An arginine on one helix of the target, a GIY-YIG nuclease family protein from Paenibacillus, stood out in the binding site, ringed by backbone groups and an acidic side chain of the binder. The site also took in a hydrophobic patch between helices and the exposed edge of a strand.

Target sequence: MKELLEPNAFILYIIICSYNEDSFVKIGRTRNIYNRIKNIQTGCPHEISNIFVITSEFEYEEEIIGLEGVIHKLIDKYQMKGEWYLATEEFFQIFSKLLERINNSDLSDYVFEDEELFSLDEVEILFHSHNYIIYELIMPIKPNQIVKGRKILDSIEIYTSIKNLELNV

Starting binder, a 70-residue minibinder: RFRIRFRPIQDGEDFDRLKRIYDRGIDELLVLLFDDDADDDDVFAFVIFLVPLDYFLRFNSNFDDDDDDD

Folding the sequences together gives this model.
């Protein structure tokens, strides 16, 4: 199933580059995935092979910024330089399991018990959505073309897409 | 939709305490991701707790004691 990405949506991106027998992953955030891909490809001597995008239902920046941080912390041992990561087998297992668990959850409207709501001195962070939607972008991405994505609907599809990239190098 | 509240960070000790809670939470989430007995909903609930905590720590990074005068 193909879907058009909303213009200017705030997203988390996972960009995979292949070189020889190795794969490298860049994880970050943007409101302009088209320009971000262009800039990353300009600075990367290797061809981008896969792009995954995670959005929140209401496109709130806080939800994407926090998720990016959590993902970076989960995989920080594979960090090479900046926000580039070595895509080892263990990296793919961690990343695919995270995406699988998020996508398999039955809680589309989880209510966090907020017993601290009445505290006068608390800083409130309001999350408006906890429904993350995962897309694999339709490759290749070309200038001046509409960006389209395929929604990722099951855990086997997520794992297979990530694993097949490693095998195809 | 959900809300989570944090006490305001007043100094570097407050920041360090919350950062340790976050780091422990990340370690536990990593363990839970591969636990076949863990409920997917419980794992996801861990994610929706850690996500706002990560954002809160970044928002308050001025209290990070590692920020020496450069």
């Amino acid at each position: 199933m193909k879907e058009l990405l909303e213009p200017n949506a705030f997203i988390l991106y996972i960009i995979i580059c292949s070189y020889n027998e190795d794969s490298f992953v860049k994880i970050g955030r943007t409101r302009n995935i088209y320009n971000r891909i262009k800039n990353i490809q300009t600075g990367c001597p290797h061809e981008i092979s896969n792009i995954f995008v995670i959005t929140s239902e209401f496109e709130y920046e806080e939800e994407i910024i926090g998720l990016e941080g959590v993902i970076h912390k989960l995989i920080d041992k594979y960090q090479m330089k900046g926000e580039w990561y070595l895509a080892t087998e263990e990296f793919f297992q961690i990343f695919s399991k995270l995406l699988e668990r998020i996508n398999n959850s039955d809680l589309s409207d989880y209510v966090f018990e907020d017993e601290e709501l009445f505290s006068l001195d608390e800083v409130e962070i309001l999350f408006h959505s906890h429904n993350y939607i995962i897309y694999e972008l339709i490759m290749p991405i070309k200038p001046n073309q509409i960006v389209k994505g395929r929604k990722i609907l099951d855990s086997i599809e997520i794992y297979t897409s990530i694993k097949n990239l490693e095998l195809n190098v | 939709r959900f809300r989570i509240r944090f006490r305001p960070i007043q100094d570097g000790e407050d920041f360090d305490r919350l950062k340790r809670i976050y780091d422990r939470g990340i370690d536990e989430l990593l363990v839970l991701l591969f636990d076949d007995d863990a409920d997917d909903d419980d794992v996801f609930a861990f994610v929706i707790f850690l996500v706002p905590l990560d954002y809160f720590l970044r928002f308050n990074s001025n209290f990070d004691d590692d920020d020496d005068d450069d």

Structures and outcomes alike were computed, not measured, with each effect derived by comparing predicted interfaces.

In the starting model, that arginine, target Arg101, hydrogen-bonded to the backbone of binder Leu32, Leu33, Asp35 and Ala38 and formed a salt bridge with binder Asp40. The binder's strand paired with target Val123, Ile125 and Phe127. Its first helix lay against target Lys73, Leu74 and Ile94, while its second ran from target Arg101 toward Gly66. Each step made substitutions in the reference, meaning the best binder up to that point, and was compared with it.

Step 1 changed arginine 7 to histidine, tyrosine 22 to aspartate and leucine 33 to glutamate, and scored far below the reference. Binder Arg7 had contacted target Glu122, Tyr22 had rested on target Lys73, and Leu33 on target Lys97 and Leu98. The variant could not be placed reliably, so its contacts were unknown. Putting carboxylates on the packing face of the first helix was a plausible cause, though no substitution was isolated.

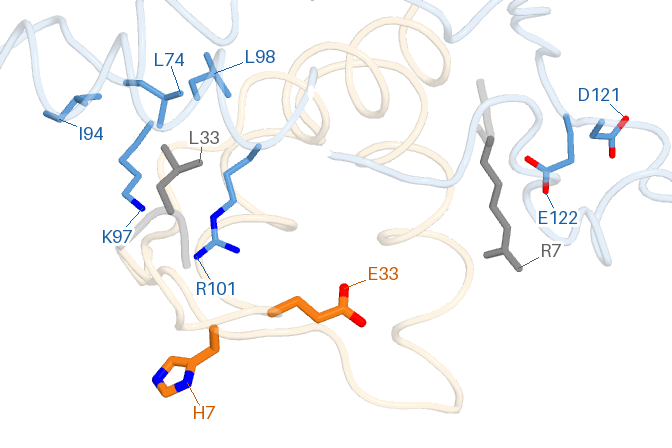
Arginine 7 to histidine and leucine 33 to glutamate, overlaid on the earlier pose near target Glu122 and Leu98, with old side chains gray, new ones orange and target residues blue. Throughout, dashed lines are the polar contacts of just the one model drawn; the text counts only contacts that most of the models share.

Step 2, phenylalanine 2 to leucine, was expected to hurt greatly. In the binder's strand, Phe2 had shared a backbone hydrogen bond with target Phe127 and leaned on target His130. The model found no dependable arrangement for the variant. Leucine can make the same backbone bond, so the old contacts did not readily explain so large a loss.

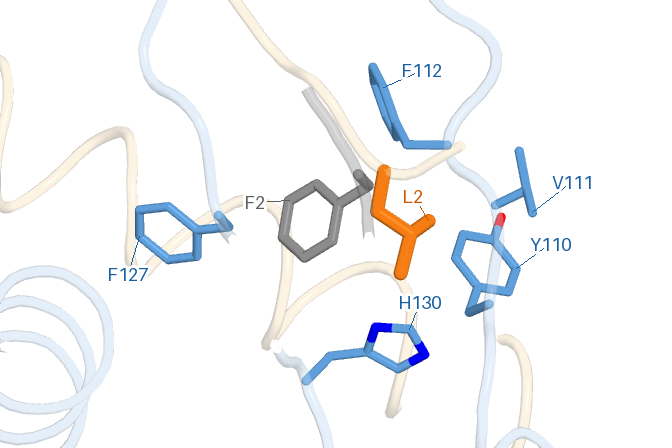
Phenylalanine 2 to leucine, overlaid on the earlier pose near target Phe112, Phe127 and His130.

Step 3 combined isoleucine 4 to phenylalanine, isoleucine 48 to lysine and valine 51 to alanine, and scored above the reference. Binder Phe4 kept the strand pairing and the contact with target Phe112, and added target Phe127. On the second helix, Ile48 had made no lasting contact, whereas Lys48 formed a salt bridge with target Glu63, hydrogen-bonded to the backbone of target His128 and His130, and lay along target Leu107 and Tyr132. Lysine suits such a site, with a hydrocarbon stem for packing and a charged tip for oxygen atoms. Binder Ala51 retained only target Gly66 from valine's wider contacts. The credit could not be divided, and all three were carried forward.

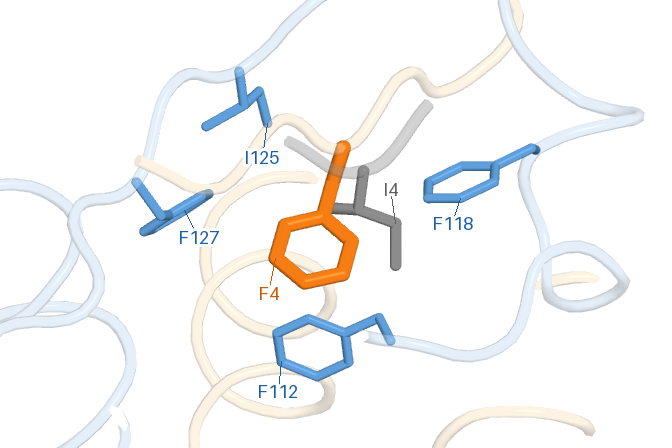
Isoleucine 4 to phenylalanine, with target Phe112, Ile125 and Phe127.

Step 4 tried phenylalanine 2 to leucine on this new reference and scored level with it. Binder Leu2 kept the backbone bond to target Phe127, giving up target Tyr110 and Phe112 while touching target His128. The contrast with step 2 suggested that the substitutions of step 3 had made the interface less dependent on this ring.

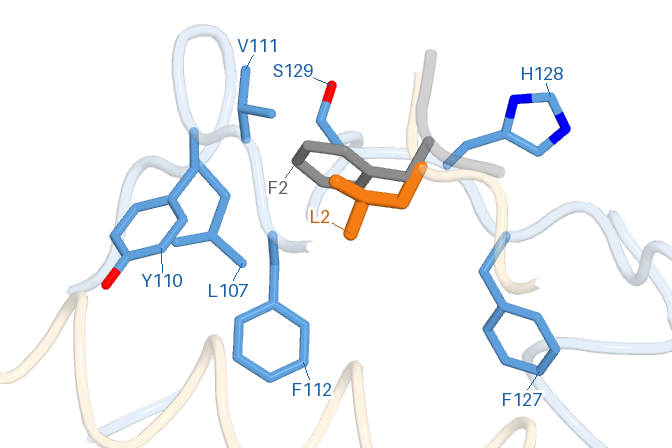
Phenylalanine 2 to leucine, with target Tyr110, Phe112, Phe127 and His128.

In step 5, alanine 45 to glycine and alanine 51 to histidine together scored far below the reference. Binder Gly45 lost alanine's contacts with target Tyr110 and Phe112. His51 reached beyond target Gly66 to target Leu67, Phe127 and Tyr132, adding hydrogen bonds, but binder Asp40, Asp42 and Tyr55 each lost a contact. Glycine may have loosened the second helix, or the bulky, polar histidine may have shifted it.

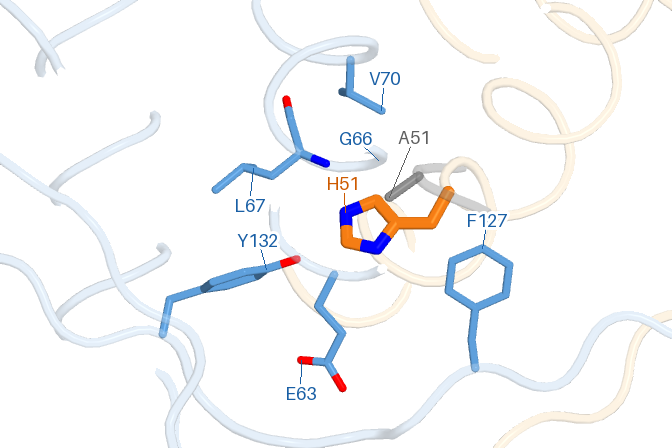
Alanine 51 to histidine, with target Gly66, Leu67, Phe127 and Tyr132.

Step 6, phenylalanine 49 to tyrosine, was expected neither to help nor to hurt. This ring on the binder's second helix moved from target Leu117 to Phe112 and gained a hydrogen bond to the backbone of target Glu113. The new bond may only have repaid the cost of taking a hydroxyl out of water.

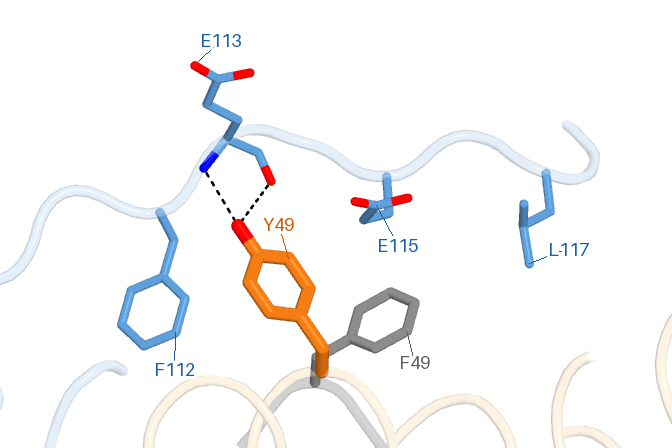
Phenylalanine 49 to tyrosine, with target Phe112, Glu113 and Leu117.

Step 7 paired phenylalanine 2 to leucine with phenylalanine 44 to methionine, and scored above the reference. Binder Leu2 held no consistent contact in this model. Met44, on the second helix, kept the ring's partners, target Ile102, Ser105, Leu107 and Tyr132, and added target Arg101. Since Leu2 alone had been neutral in step 4, the gain probably came from methionine, whose flexible chain may have fitted this pocket more easily. Both substitutions entered the reference.

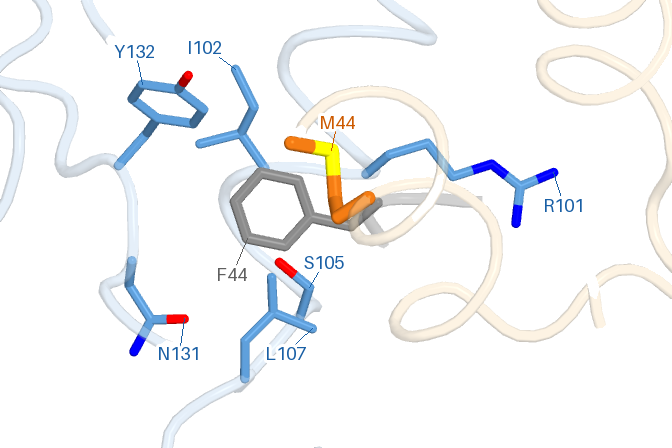
Phenylalanine 44 to methionine, with target Arg101, Ile102, Leu107 and Tyr132.

Step 8 changed proline 8 to alanine and scored on a par with the reference. In the loop after the binder's strand, Pro8 had rested on target Glu122, while Ala8 only grazed target Asp121, Glu122 and Val123. Neither that packing nor proline's rigidity seemed important here.

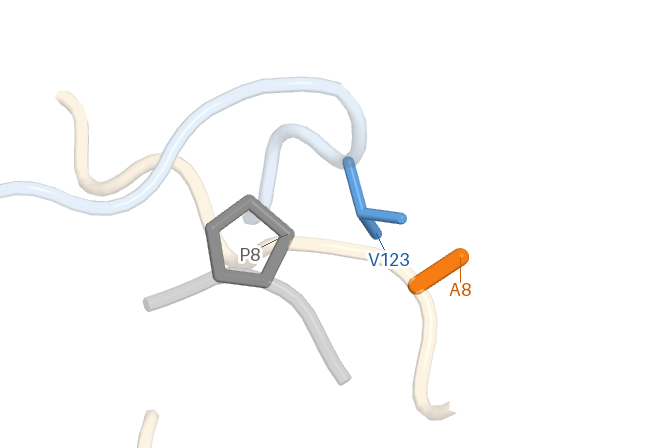
Proline 8 to alanine near target Val123, with the old binder overlaid on the new pose.

Step 9, proline 52 to alanine, was expected to help. Both residues sat against target Phe127, so the local contact did not explain the gain. Proline lacks the amide hydrogen that a helix uses, and alanine probably allowed a more regular second helix. The binder's strand also gained contacts, including Phe4 with target Phe112 and Arg5 with target Phe118. Ala52 was carried forward.

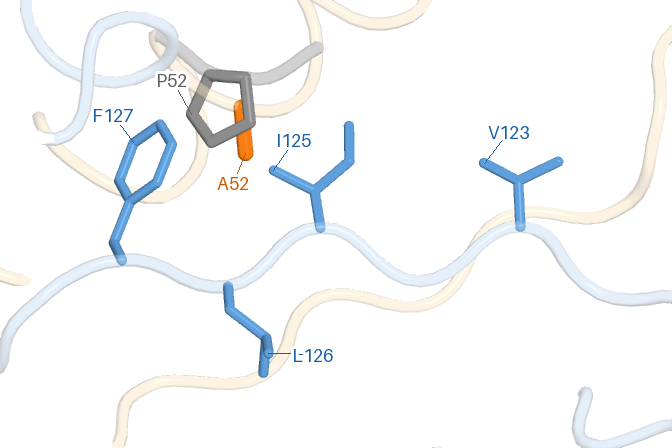
Proline 52 to alanine, with target Ile125 and Phe127.

With arginine 1 to proline and methionine 44 to leucine, step 10 scored about even with the reference. Binder position 1 hardly met the target in either form. Leu44 kept target Ile102, Ser105 and Tyr132 and exchanged target Arg101 for Leu107, suggesting that the pocket accepted either of these similarly sized, nonaromatic chains.

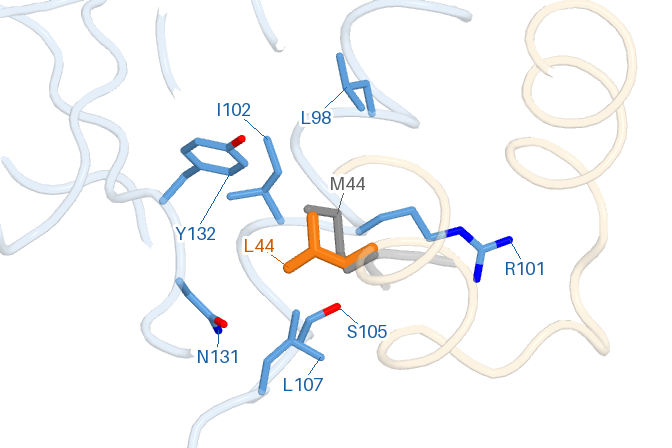
Methionine 44 to leucine, with target Ile102, Ser105, Leu107 and Tyr132.

Step 11 changed leucine 29 to aspartate and aspartate 67 to asparagine, a pair expected to hurt severely. Binder Leu29, on the first helix, had covered target Leu74, whereas Asp67 in the binder's tail had no stable partner. No trustworthy complex emerged. A charge placed against a hydrophobic patch was the likelier cause, although the two were not tested separately.

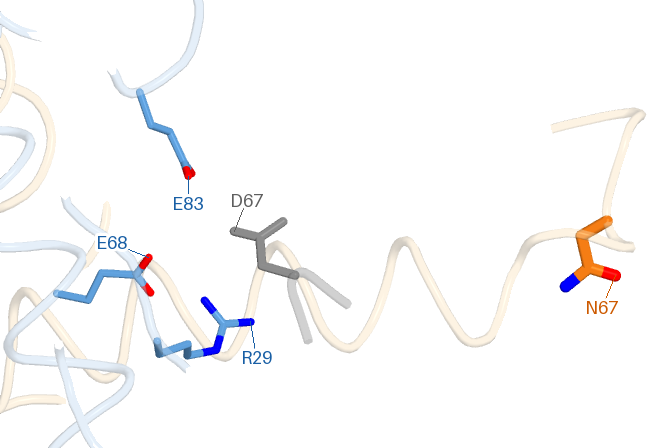
Aspartate 67 to asparagine, overlaid on the earlier pose with target Arg29, Glu68 and Glu83.

Step 12, leucine 30 to glutamate, scored level with the reference. Binder Leu30 had touched target Leu74 and Ile94, and Glu30 instead formed a salt bridge with target Lys77. This position apparently lay near enough to the patch's rim for a long acidic chain to find a partner and offset the lost packing.

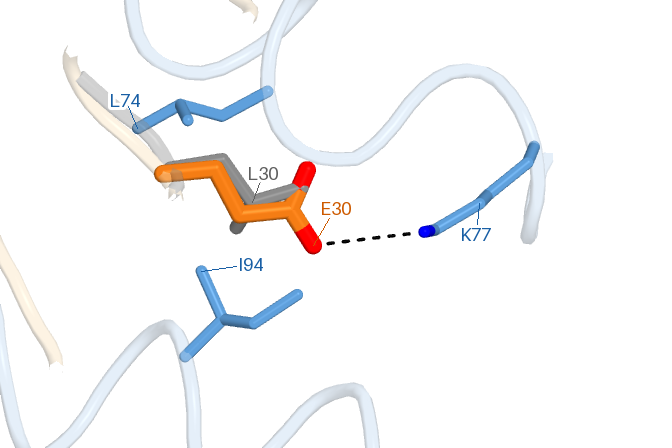
Leucine 30 to glutamate, with target Leu74, Lys77 and Ile94.

Step 13 brought arginine 1 to proline, valine 43 to threonine and arginine 58 to glutamate, with no expected net effect. Binder Pro1 remained peripheral, and Thr43, shaped much like valine, stayed against target Arg101. Binder Glu58 lost a salt bridge with target Glu68 but also removed a positive charge from beside target Arg29, changes that may have cancelled.

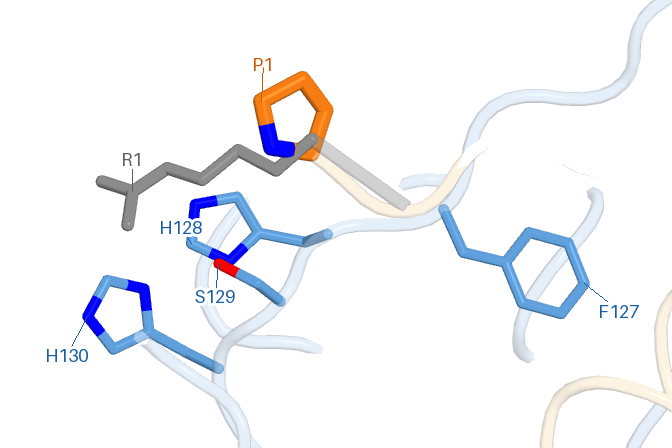
Arginine 1 to proline, with target Phe127, His128 and Ser129.

In step 14, leucine 2 to serine and lysine 48 to tyrosine scored much like the reference. Binder Ser2 lost its pairing with target Phe127, and Phe4 its backbone bond to target Ile125, while binder Arg3 moved to target Tyr60 and Glu62. Tyr48 replaced the salt bridge to target Glu63 with a hydrogen bond and lay against target Ser129, His130 and Tyr132. The new contacts may have compensated for the loosened strand.

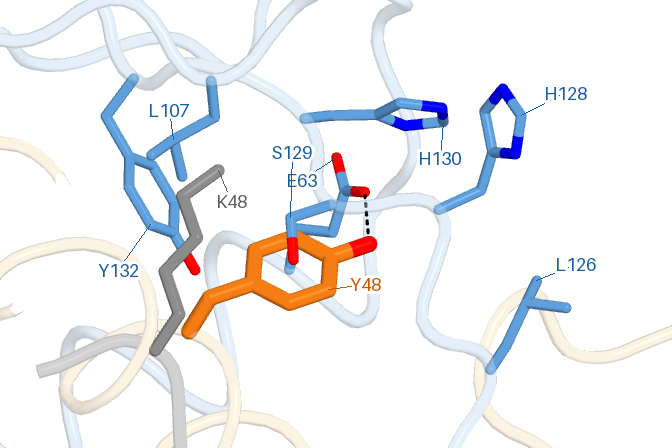
Lysine 48 to tyrosine, with target Glu63, His130 and Tyr132.

Step 15 changed aspartate 41 to asparagine, aspartate 65 to proline and aspartate 70 to glutamine, and was expected to make little difference. Binder Asn41 preserved the hydrogen bond to the backbone of target Asp106 and the packing with target Leu107 and Tyr110, so the charge seemed dispensable. The two tail positions had no regular partners before or after.

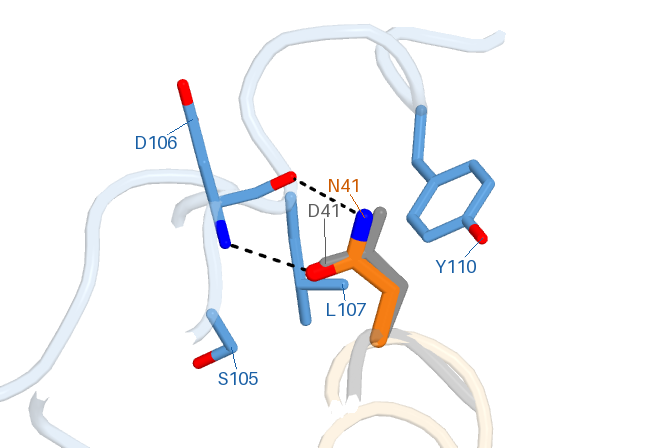
Aspartate 41 to asparagine, with target Asp106, Leu107 and Tyr110.

Step 16, leucine 30 to tyrosine with aspartate 35 to glutamate, scored alongside the reference. Binder Tyr30 still covered target Leu74 and Ile94 and added a hydrogen bond to target Glu90, perhaps too exposed to be worth much. Binder Glu35 held target Arg101 through its backbone, as aspartate had, a bond that need not depend on side-chain length.

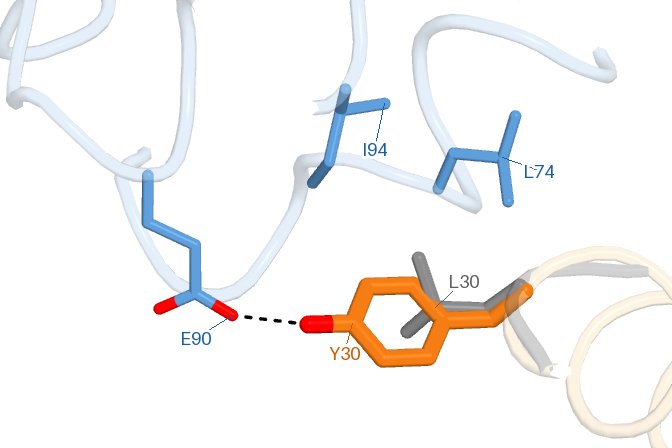
Leucine 30 to tyrosine, with target Leu74, Glu90 and Ile94.

Step 17 combined phenylalanine 34 to isoleucine, tyrosine 55 to asparagine and arginine 58 to tyrosine, and scored about the same as the reference. Binder Ile34 largely gave up the ring's packing on target Gln93, Ile94 and Lys97. Asn55 left target Ile65 but hydrogen-bonded to the backbone of target Glu62, and binder Tyr58 found no lasting partner. These positions near the helix ends appeared to contribute little overall.

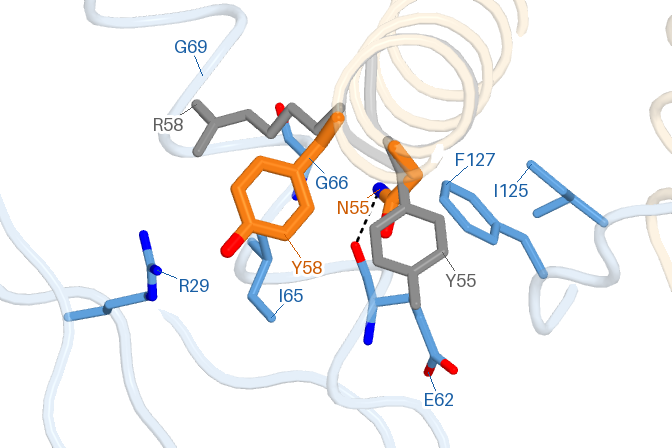
Tyrosine 55 to asparagine and arginine 58 to tyrosine, with target Arg29, Glu62 and Ile65.

In step 18, aspartate 39 to leucine and arginine 58 to aspartate were expected to be neutral. Binder loop position 39 merely brushed target Arg101 either way. Asp58 lost arginine's contacts with target Ile65 and Glu68 along with its proximity to target Arg29, again consistent with attraction and repulsion having roughly balanced.

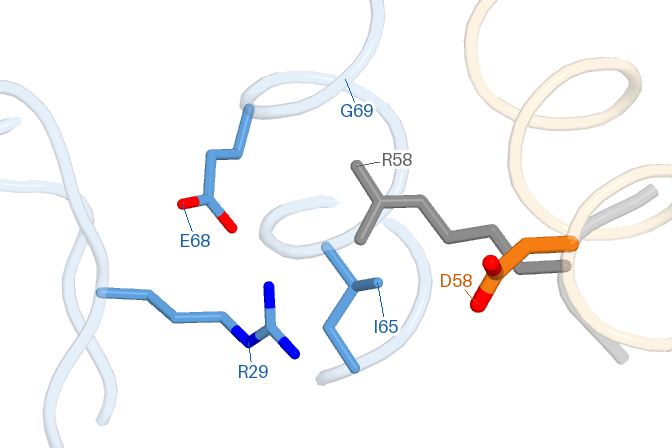
Arginine 58 to aspartate, with target Arg29, Ile65 and Glu68.

Step 19 changed aspartate 40 to leucine and aspartate 69 to leucine, and scored even with the reference. Binder Leu40 replaced the salt bridge to target Arg101 with packing, and binder Asp35 and Ala38 lost their backbone bonds to that arginine. Position 69 in the tail stayed unengaged. New hydrophobic contacts, binder Met44 with target Leu107 and binder Val47 with target Leu98, may have made up the difference.

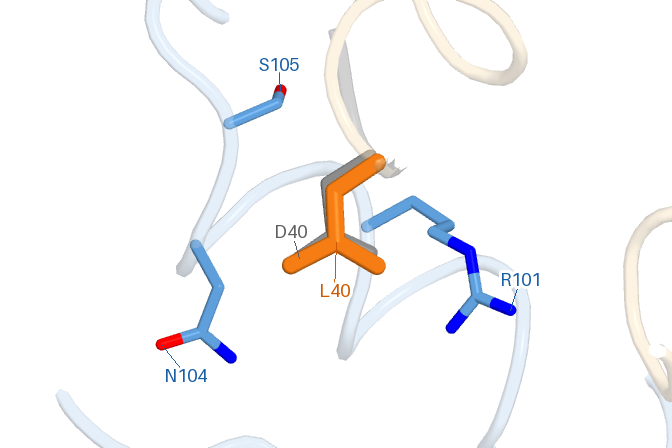
Aspartate 40 to leucine, with target Arg101, Asn104 and Ser105.

The best design overall was that of step 9, which scored far above the start and had a confidently predicted interface. It carried the new binder residues Leu2, Phe4, Met44, Lys48, Ala51 and Ala52.

Final binder sequence: RLRFRFRPIQDGEDFDRLKRIYDRGIDELLVLLFDDDADDDDVMAFVKFLAALDYFLRFNSNFDDDDDDD

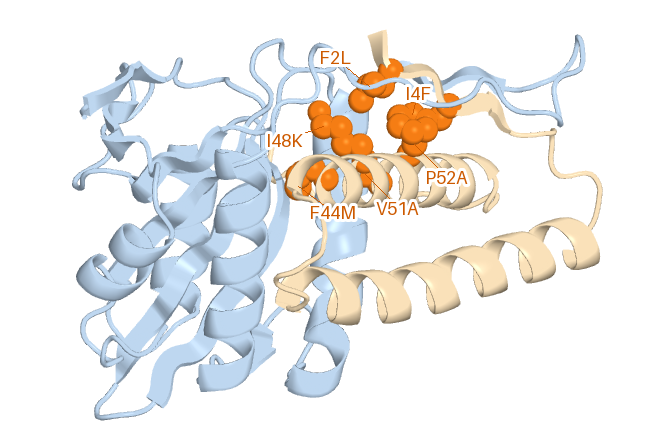
The whole final complex, with the target pale blue, the binder pale orange and side chains that differ from the start as orange spheres.

The predictions favored a binder that paired a strand with target Val123 to Phe127 and seated a regular helix beside it. On that helix they favored a medium, nonaromatic hydrophobic residue at position 44, facing target Ile102 and Tyr132, and alanine over proline at 52. They also favored, as a group, an aromatic ring at binder position 4 against target Phe112 and Phe127, a small residue at 51 against target Gly66, and a long hydrogen-bond donor at 48 reaching target Glu63. On the first helix, the favored designs kept binder Tyr22 against target Lys73, and Leu29 and Leu33 over the patch around target Leu74.

The predictions argued against acidic residues at binder positions 22, 29 and 33, and against glycine at 45 with histidine at 51, although each warning came from combined substitutions. Replacing the ring at binder position 2 was tolerated only after the interface had gained other contacts. Binder positions 1, 8, 30, 34, 55 and 58 were permissive, and even the salt bridge to target Arg101 could be traded for packing with little predicted cost.